# Shaping a nanobody against a RelE/ParE family toxin

The target, a type II toxin-antitoxin system RelE/ParE family toxin from Verrucomicrobiota: MDVRIEDSAERDLLNGFWFYEDQDPGMGEYFLTKIREEIQELAGCGGVHRKRHGFHFCPARRFPHGFYYQITSETVKVYAVLDCRRSPRWIRRQLNSR

The starting nanobody: QVQLQESGGGLVQAGGSLRLSCTTSGFSLSLSTISWFRQAPGEEREFVGAILVPGGKTDYADSVKGRFTISRDNAKNTFYLQMNSLKTEDTAVYYCAAKNIITNSGPDEYDYWGQGTQVTVSS

Folding the sequences together gives this model.
Amino acid sequence: MDVRIEDSAERDLLNGFWFYEDQDPGMGEYFLTKIREEIQELAGCGGVHRKRHGFHFCPARRFPHGFYYQITSETVKVYAVLDCRRSPRWIRRQLNSR
Amino acid sequence: QVQLQESGGGLVQAGGSLRLSCTTSGFSLSLSTISWFRQAPGEEREFVGAILVPGGKTDYADSVKGRFTISRDNAKNTFYLQMNSLKTEDTAVYYCAAKNIITNSGPDEYDYWGQGTQVTVSS
């Protein structure tokens, strides 16, 4: 399947980049590199993950984030990449706006 | 539609300077790498330099380090290649290229290319 990043997820990734880059130079690039690898893997196994808040959910392996996605016309559309250490209420609020 | 347009090419004497521009439209720059390549007649396309848009980190081919500088206009979707101390060996068609860091299929794959601008360095 093809994989697409929706605008809302792109903003999440940019926020994540700056969060890690501000802590240690180069960590923002590392974050994006590892997240990219895992997003590309969704093309092979998209739709096997159970849903949360109306989206399929896949936890990231290298960072405490989760991928929230839907499948449309054989395309994996990633709507959010959120830090799972945030409260469940905050996460629901983010997803409700997507 | 993603569009990249180079400008600023021309004829310059060896030892001179030239600034190329790459104007981008139709895609988000926030998670992009913008790169410059060049190709002389009968040769393979050669990497010149790149800028990682988030953070602004740059990287250059050894052949141009210290002479070429990539920068960005914060108010515009425009990237510059400042070329100083030009040599006849720098004569080539210069291309800008763009990739999205997340959705690009490989580390050396660029999704979008400009049409190129000719730079000619005379002795």
């Amino acid at each position: 399947m093809d994989v697409r990043i929706e605008d809302s997820a792109e903003r999440d990734l940019l926020n994540g980049f700056w969060f890690y880059e501000d802590q240690d130079p180069g960590m923002g690039e590392y974050f994006l590199t590892k997240i990219r690898e895992e997003i590309q893997e969704l093309a092979g196994c998209g739709g096997v993950h159970r849903k949360r808040h109306g989206f399929h959910f896949c936890p990231a392996r290298r960072f405490p984030h989760g991928f929230y996605y839907q499948i449309t016309s054989e395309t994996v559309k990633v709507y959010a990449v959120l830090d799972c250490r945030r409260s469940p209420r905050w996460i629901r609020r983010q997803l409700n706006s997507r | 539609q993603v569009q990249l347009q180079e400008s600023g090419g021309g004829l310059v004497q060896a030892g001179g300077s030239l600034r190329l521009s790459c104007t981008t439209s139709g895609f988000s720059l926030s998670l992009s790498t913008i790169s410059w390549f060049r190709q002389a007649p009968g040769e393979e396309r050669e990497f010149v330099g790149a800028i990682l848009v988030p953070g602004g980190k740059t990287d250059y081919a050894d052949s141009v380090k210290g002479r070429f500088t990539i920068s960005r206009d914060n108010a515009k979707n425009t990237f510059y290649l400042q070329m100083n101390s030009l040599k006849t060996e720098d004569t080539a068609v210069y291309y800008c290229a763009a990739k999205n860091i997340i959705t690009n299929s490989g580390p050396d794959e660029y999704d979008y290319w400009g049409q190129g601008t000719q730079v000619t360095v005379s002795s």

The site combines a target strand carrying I5 with helices that offer nonpolar side chains (L13, L14, F17, L32, I39) and polar or charged ones (E10, E29, R36, Q40). All three of the binder's CDR loops reach it. Numbering is sequential along each chain and follows no antibody scheme.

Every structure and outcome here is computed, not measured. Each trial mutates the best design so far, called the reference, and is judged against it.

## CDR2 and target F17 and E29

Does P54Y disrupt the binder's association with the target? Yes, association is predicted to suffer. In the reference, binder P54 rests against target F17. The variant cannot be placed reliably, so its contacts are unknown. Tyrosine can pair well with phenylalanine, but here it may be too large, or the loop may need proline's rigidity.

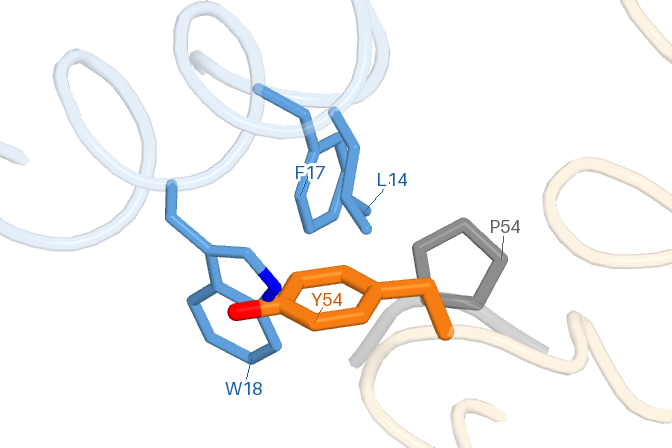
P54Y overlaid on the reference pose, with the old side chain gray, the new one orange and target L14, F17 and W18 blue. Here and below, any dashes link polar atoms that lie close in one sampled model; the text follows the consensus of the predictions, so the two can differ.

What does K57Y do to the strength of the complex? It is predicted to weaken it. Binder K57 forms a salt bridge with target E29, which neutral tyrosine cannot reproduce. Lost charge pairing is a plausible cause, though there is no dependable pose to check.

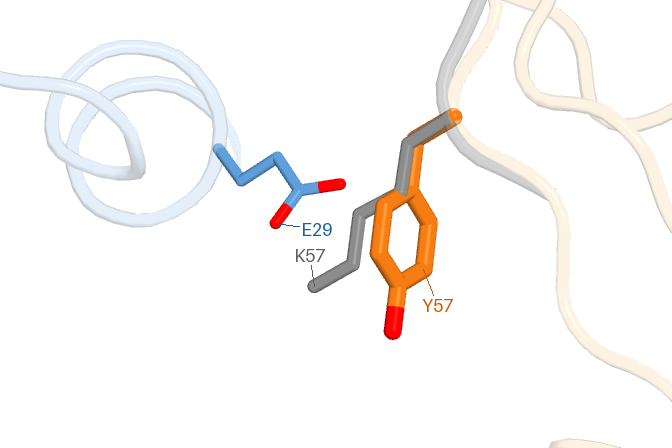
K57Y overlaid on the reference pose beside target E29.

## CDR1 and target E10 and L14

If you tried L31I, what would you anticipate for binding? The prediction is a decline. Binder L31 nestles among target E10, L13 and L32, whereas the variant finds no convincing placement. Isoleucine is just as large and similarly nonpolar but branches nearer the backbone, suggesting that shape matters here.

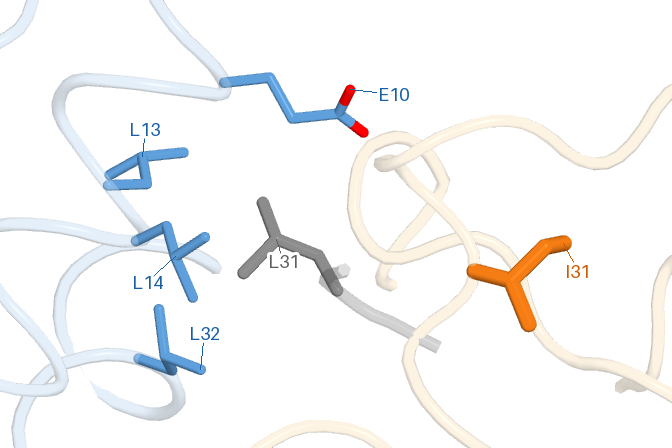
L31I overlaid on the reference pose among target E10, L13, L14 and L32.

Can you tell me whether the S30R variant gains or loses affinity? It gains predicted affinity and becomes the reference. Binder S30 leans on target L14. Arginine keeps that contact and adds a salt bridge to target E10, a longer reach that apparently outweighs approaching the like charge of target R11.

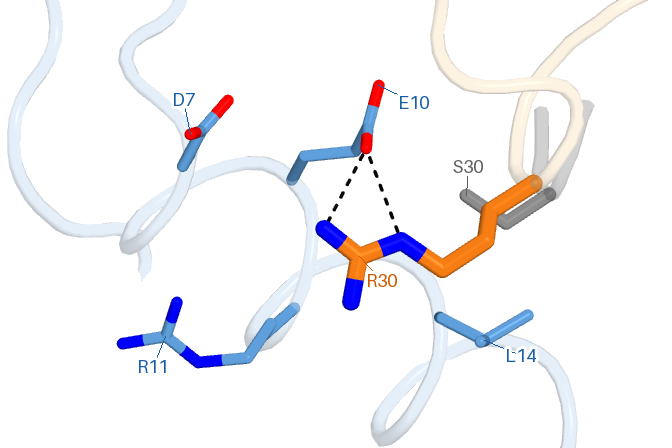
S30R with target D7, E10, R11 and L14.

## The loops across the helical face

Does R30H/I101Q/S105Y make the association less stable? Yes, far less stable in the model, with no trustworthy pose. Mostly neutral histidine is unlikely to keep the salt bridge to target E10. In CDR3, polar glutamine replaces I101, whose backbone hydrogen-bonds to target R36, and bulky tyrosine replaces S105, which has no lasting contact. Any of the three could be responsible.

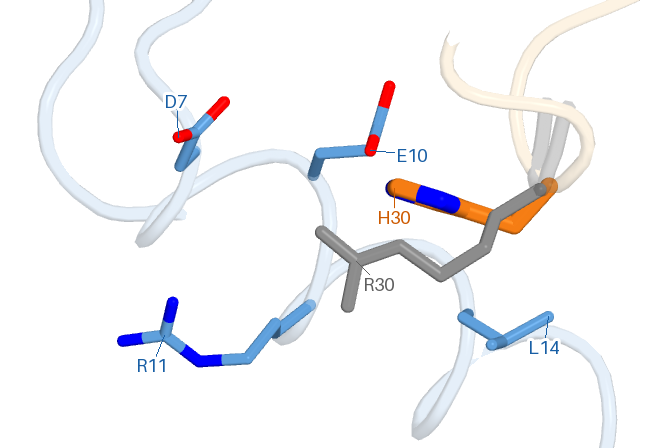
R30H overlaid on the reference pose near target D7, E10, R11 and L14.

Is binding gained or reduced with L52G/P54A/N104S? Predicted binding is reduced. Binder L52 lies against target E29, binder P54 meets target F17, and binder N104 hydrogen-bonds to target R36. Trimming all three may remove packing and loosen CDR2, but the variant's placement is uncertain and the effects cannot be separated.

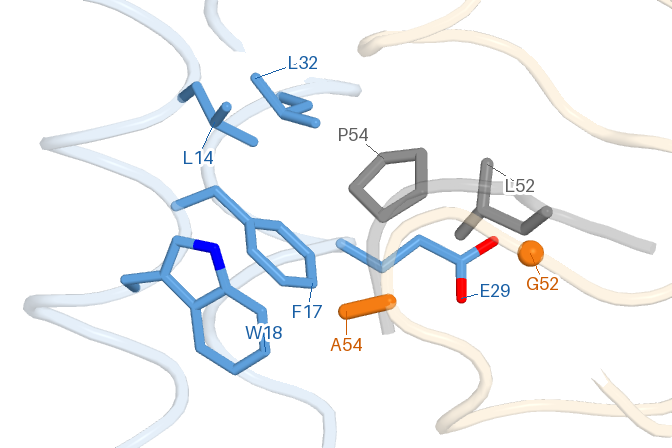
L52G/P54A with target L14, F17, W18, E29 and L32.

Does K57R disrupt association with the target? No, modelled association is promoted, and K57R joins S30R in the reference. Arginine preserves lysine's salt bridge with target E29 and also packs against that residue. Its broad, flat charged group probably supplies more contact surface than lysine's small tip.

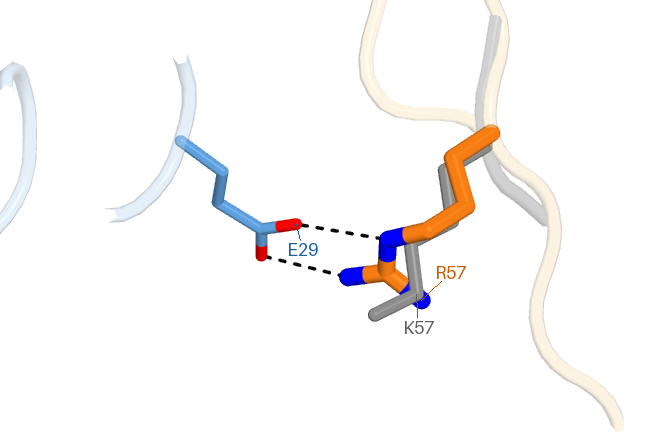
K57R beside target E29.

What does R57Y/I101Y/P107E do to the strength of the complex? It is computed to weaken it greatly. Binder Y57 trades the salt bridge for packing against target F17, W18 and E21. Binder Y101 keeps target L32, adds target T33 and hydrogen-bonds to target E29, but loses the backbone bond to target R36. Binder P107 only grazes that arginine, and E107 holds no contact.

The whole pose also shifts. Some contacts appear elsewhere, while CDR1 loses others, including the hydrogen bond from its S28 to target E10. New contacts, it seems, need not repay the loss of an existing arrangement.

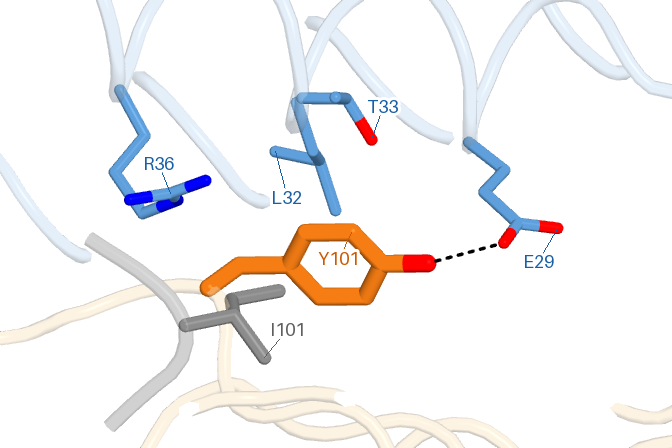
I101Y with target E29, L32, T33 and R36.

## The margins of CDR3 and CDR1

What outcome would you anticipate from S105P? A decline in predicted binding. Binder S105 has no steady partner, and proline merely brushes target R36. Elsewhere, binder P54 picks up target L32 as binder I101 loses it, and binder N104 gives up a hydrogen bond to target R36. Proline's restricted backbone may be repositioning its neighbours in this version of the loop.

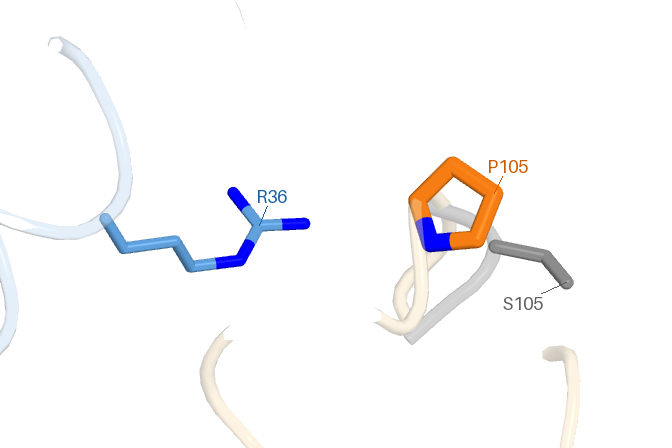
S105P beside target R36.

Does the T33I variant gain or lose affinity? It loses a great deal of predicted affinity. Neither residue at binder position 33 makes lasting contact with the target, yet binder L31 parts from target L14 and binder N104 loses a hydrogen bond to target R36. An indirect effect on loop shape is possible, but the contacts hardly explain so large a drop.

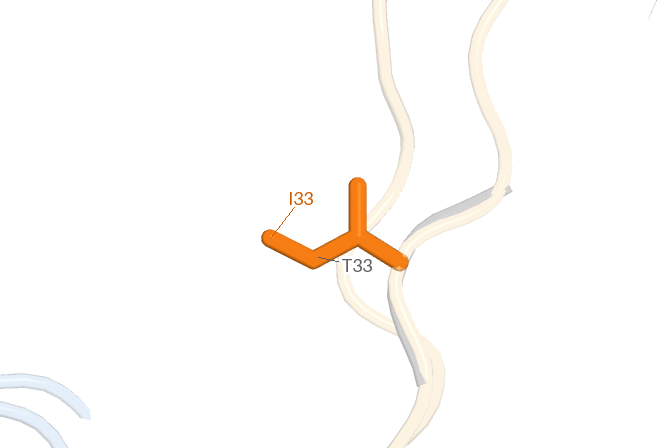
T33I in the binder, with no target residue close enough to draw.

## Binder position 30

Does R30I make the association less stable? No, computed stability is about the same, and the reference keeps arginine. Isoleucine gives up the salt bridge but still packs against target E10 and L14, while binder N100 gains a hydrogen bond to target E10. The charge therefore looks replaceable.

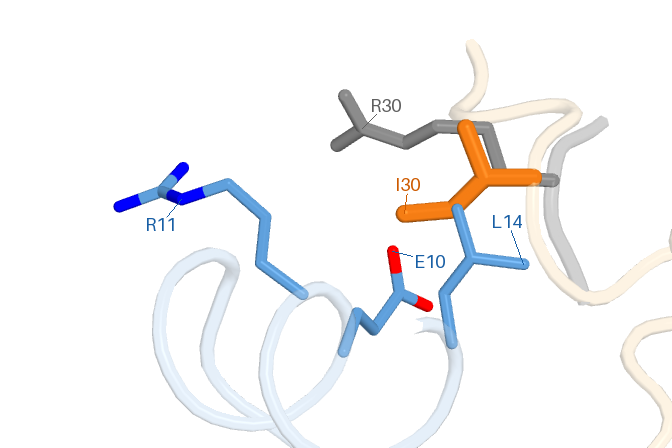
R30I with target E10, R11 and L14.

Is binding gained or reduced with R30G? Reduced, according to the prediction. Glycine also forfeits the salt bridge, and it scarcely reaches target E10 and L14. The comparison with isoleucine suggests that packing is worth keeping, although glycine's flexibility could contribute too.

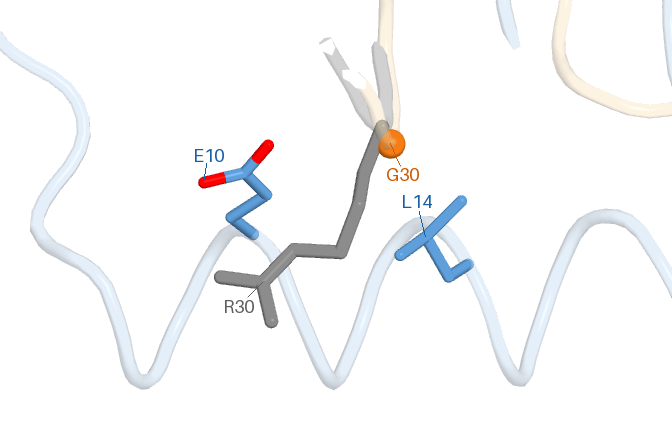
R30G with target E10 and L14.

Does R30W disrupt the association? Yes, it is predicted to disrupt it severely. Tryptophan retains target L14 but loses both packing and charge pairing with target E10, and a new backbone hydrogen bond from binder I102 to target R36 does not compensate. The large, rigid ring may fit this spot poorly.

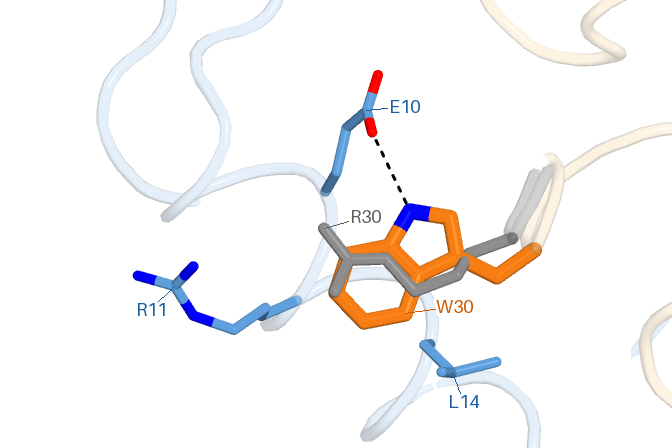
R30W with target E10, R11 and L14.

## CDR3 and its partner loops around target I5 and R36

What does I102P do to the strength of the complex? It sharply weakens the modelled complex, leaving no reliable pose. Binder I102 sits among target I5, L13, R36 and I39 and makes a backbone hydrogen bond to target Q40. Proline offers less nonpolar reach and constrains the backbone, so it could upset both kinds of contact.

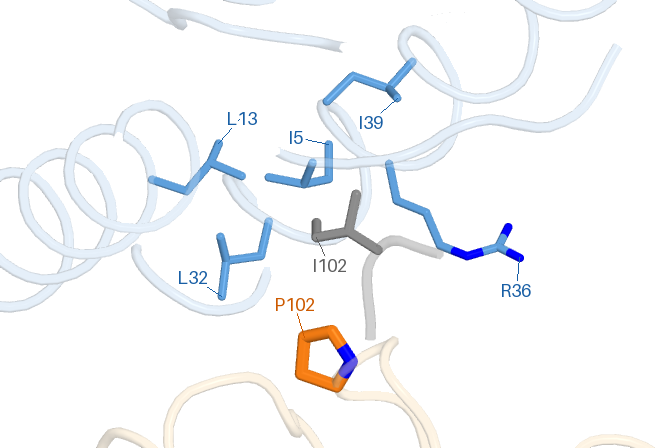
I102P overlaid on the reference pose among target I5, L13, L32, R36 and I39.

If you tried L31F/I101F/I102M, what would you expect? The prediction is a steep decline, with the binder's placement unresolved. The original residues together cover a nonpolar patch that includes target I5, L13, L14, L32 and I39. All the replacements are hydrophobic too, so size or shape is the likely problem, though no single mutation can be blamed.

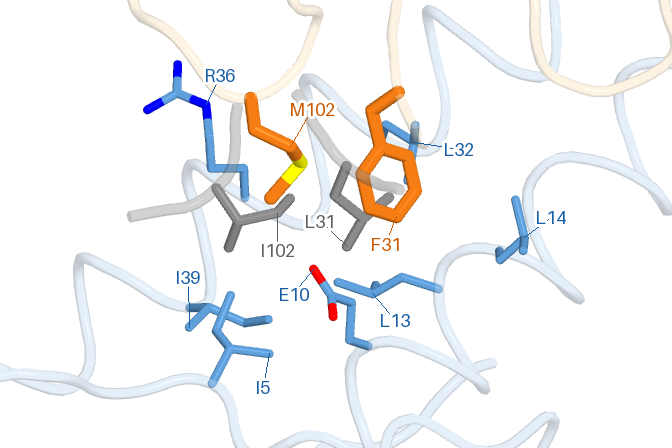
L31F/I102M with target I5, E10, L13, L14, L32, R36 and I39.

Can you tell me whether P54L/T103Y/G106D gains or loses affinity? Predicted affinity falls heavily. Binder P54 and T103 touch target F17 and I5 respectively, and binder G106 skims target R36. Each replacement is larger, so crowding is plausible, but no credible pose emerges to confirm it.

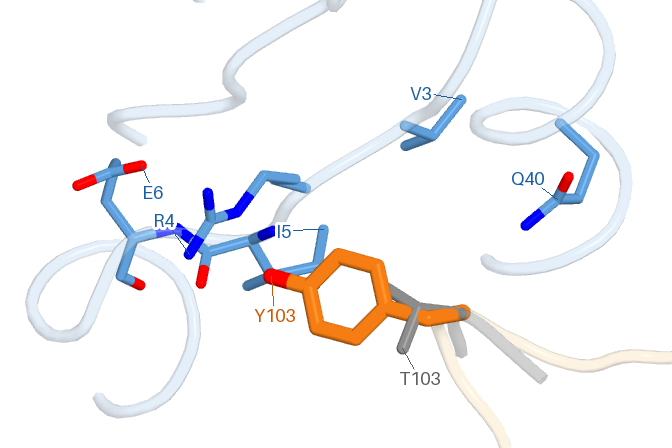
T103Y overlaid on the reference pose near target V3, R4, I5, E6 and Q40.

Does R30A/N104G/S105P make the association less stable? No, it is predicted to become more stable, and all three mutations enter the reference. Binder A30 lets go of target E10 but keeps target L14. Binder G104 retains the backbone hydrogen bond to target R36 while shedding asparagine's additional bond. Binder P105 now grazes that arginine, and binder I102 gains a backbone bond to it.

Recall that S105P alone lowers predicted binding. A flexible glycine next door may let the loop accommodate proline, but R30A arrives at the same time, so the credit belongs to the combination.

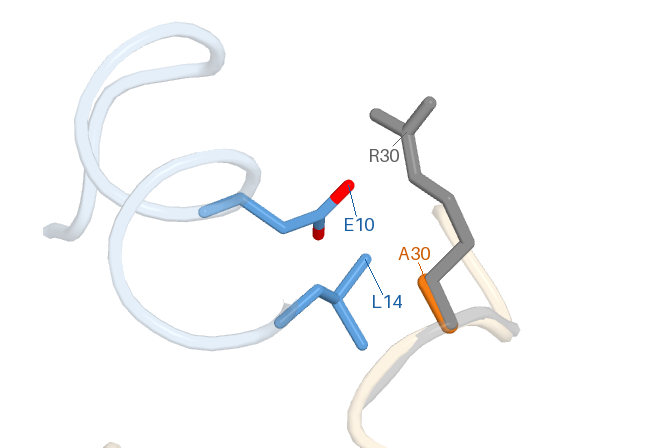
R30A with target E10 and L14.

## The whole interface

The best design carries S30A/K57R/N104G/S105P relative to the start. It is predicted to bind far better, with a confidently modelled interface.

Its sequence: QVQLQESGGGLVQAGGSLRLSCTTSGFSLALSTISWFRQAPGEEREFVGAILVPGGRTDYADSVKGRFTISRDNAKNTFYLQMNSLKTEDTAVYYCAAKNIITGPGPDEYDYWGQGTQVTVSS

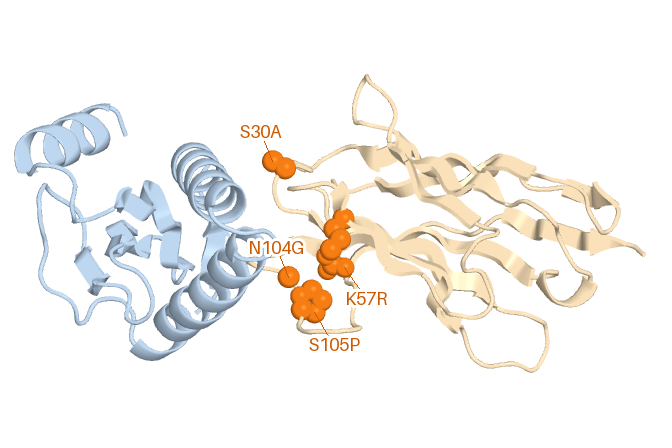
The final complex, with the target pale blue, the binder pale orange and the side chains that differ from the start as orange spheres.

So what does this target want? The predictions favor a closely fitted aliphatic centre: binder L31, I101 and I102 over the patch around target L13 and L32, with CDR3 backbone hydrogen bonds to target R36 and Q40. Around it, the best design keeps binder S28, L52, P54 and T103 against target E10, E29, F17 and I5 respectively.

They also favor a positive charge at binder position 57, preferably arginine, facing target E29. Binder position 30 does best with a side chain that reaches target L14 without a bulky ring: arginine, isoleucine, or alanine in the company of N104G/S105P.

In the binder, the predictions argue against glycine or tryptophan at 30, isoleucine at 31 or 33, tyrosine at 54 or 57, proline at 102, and proline introduced alone at 105.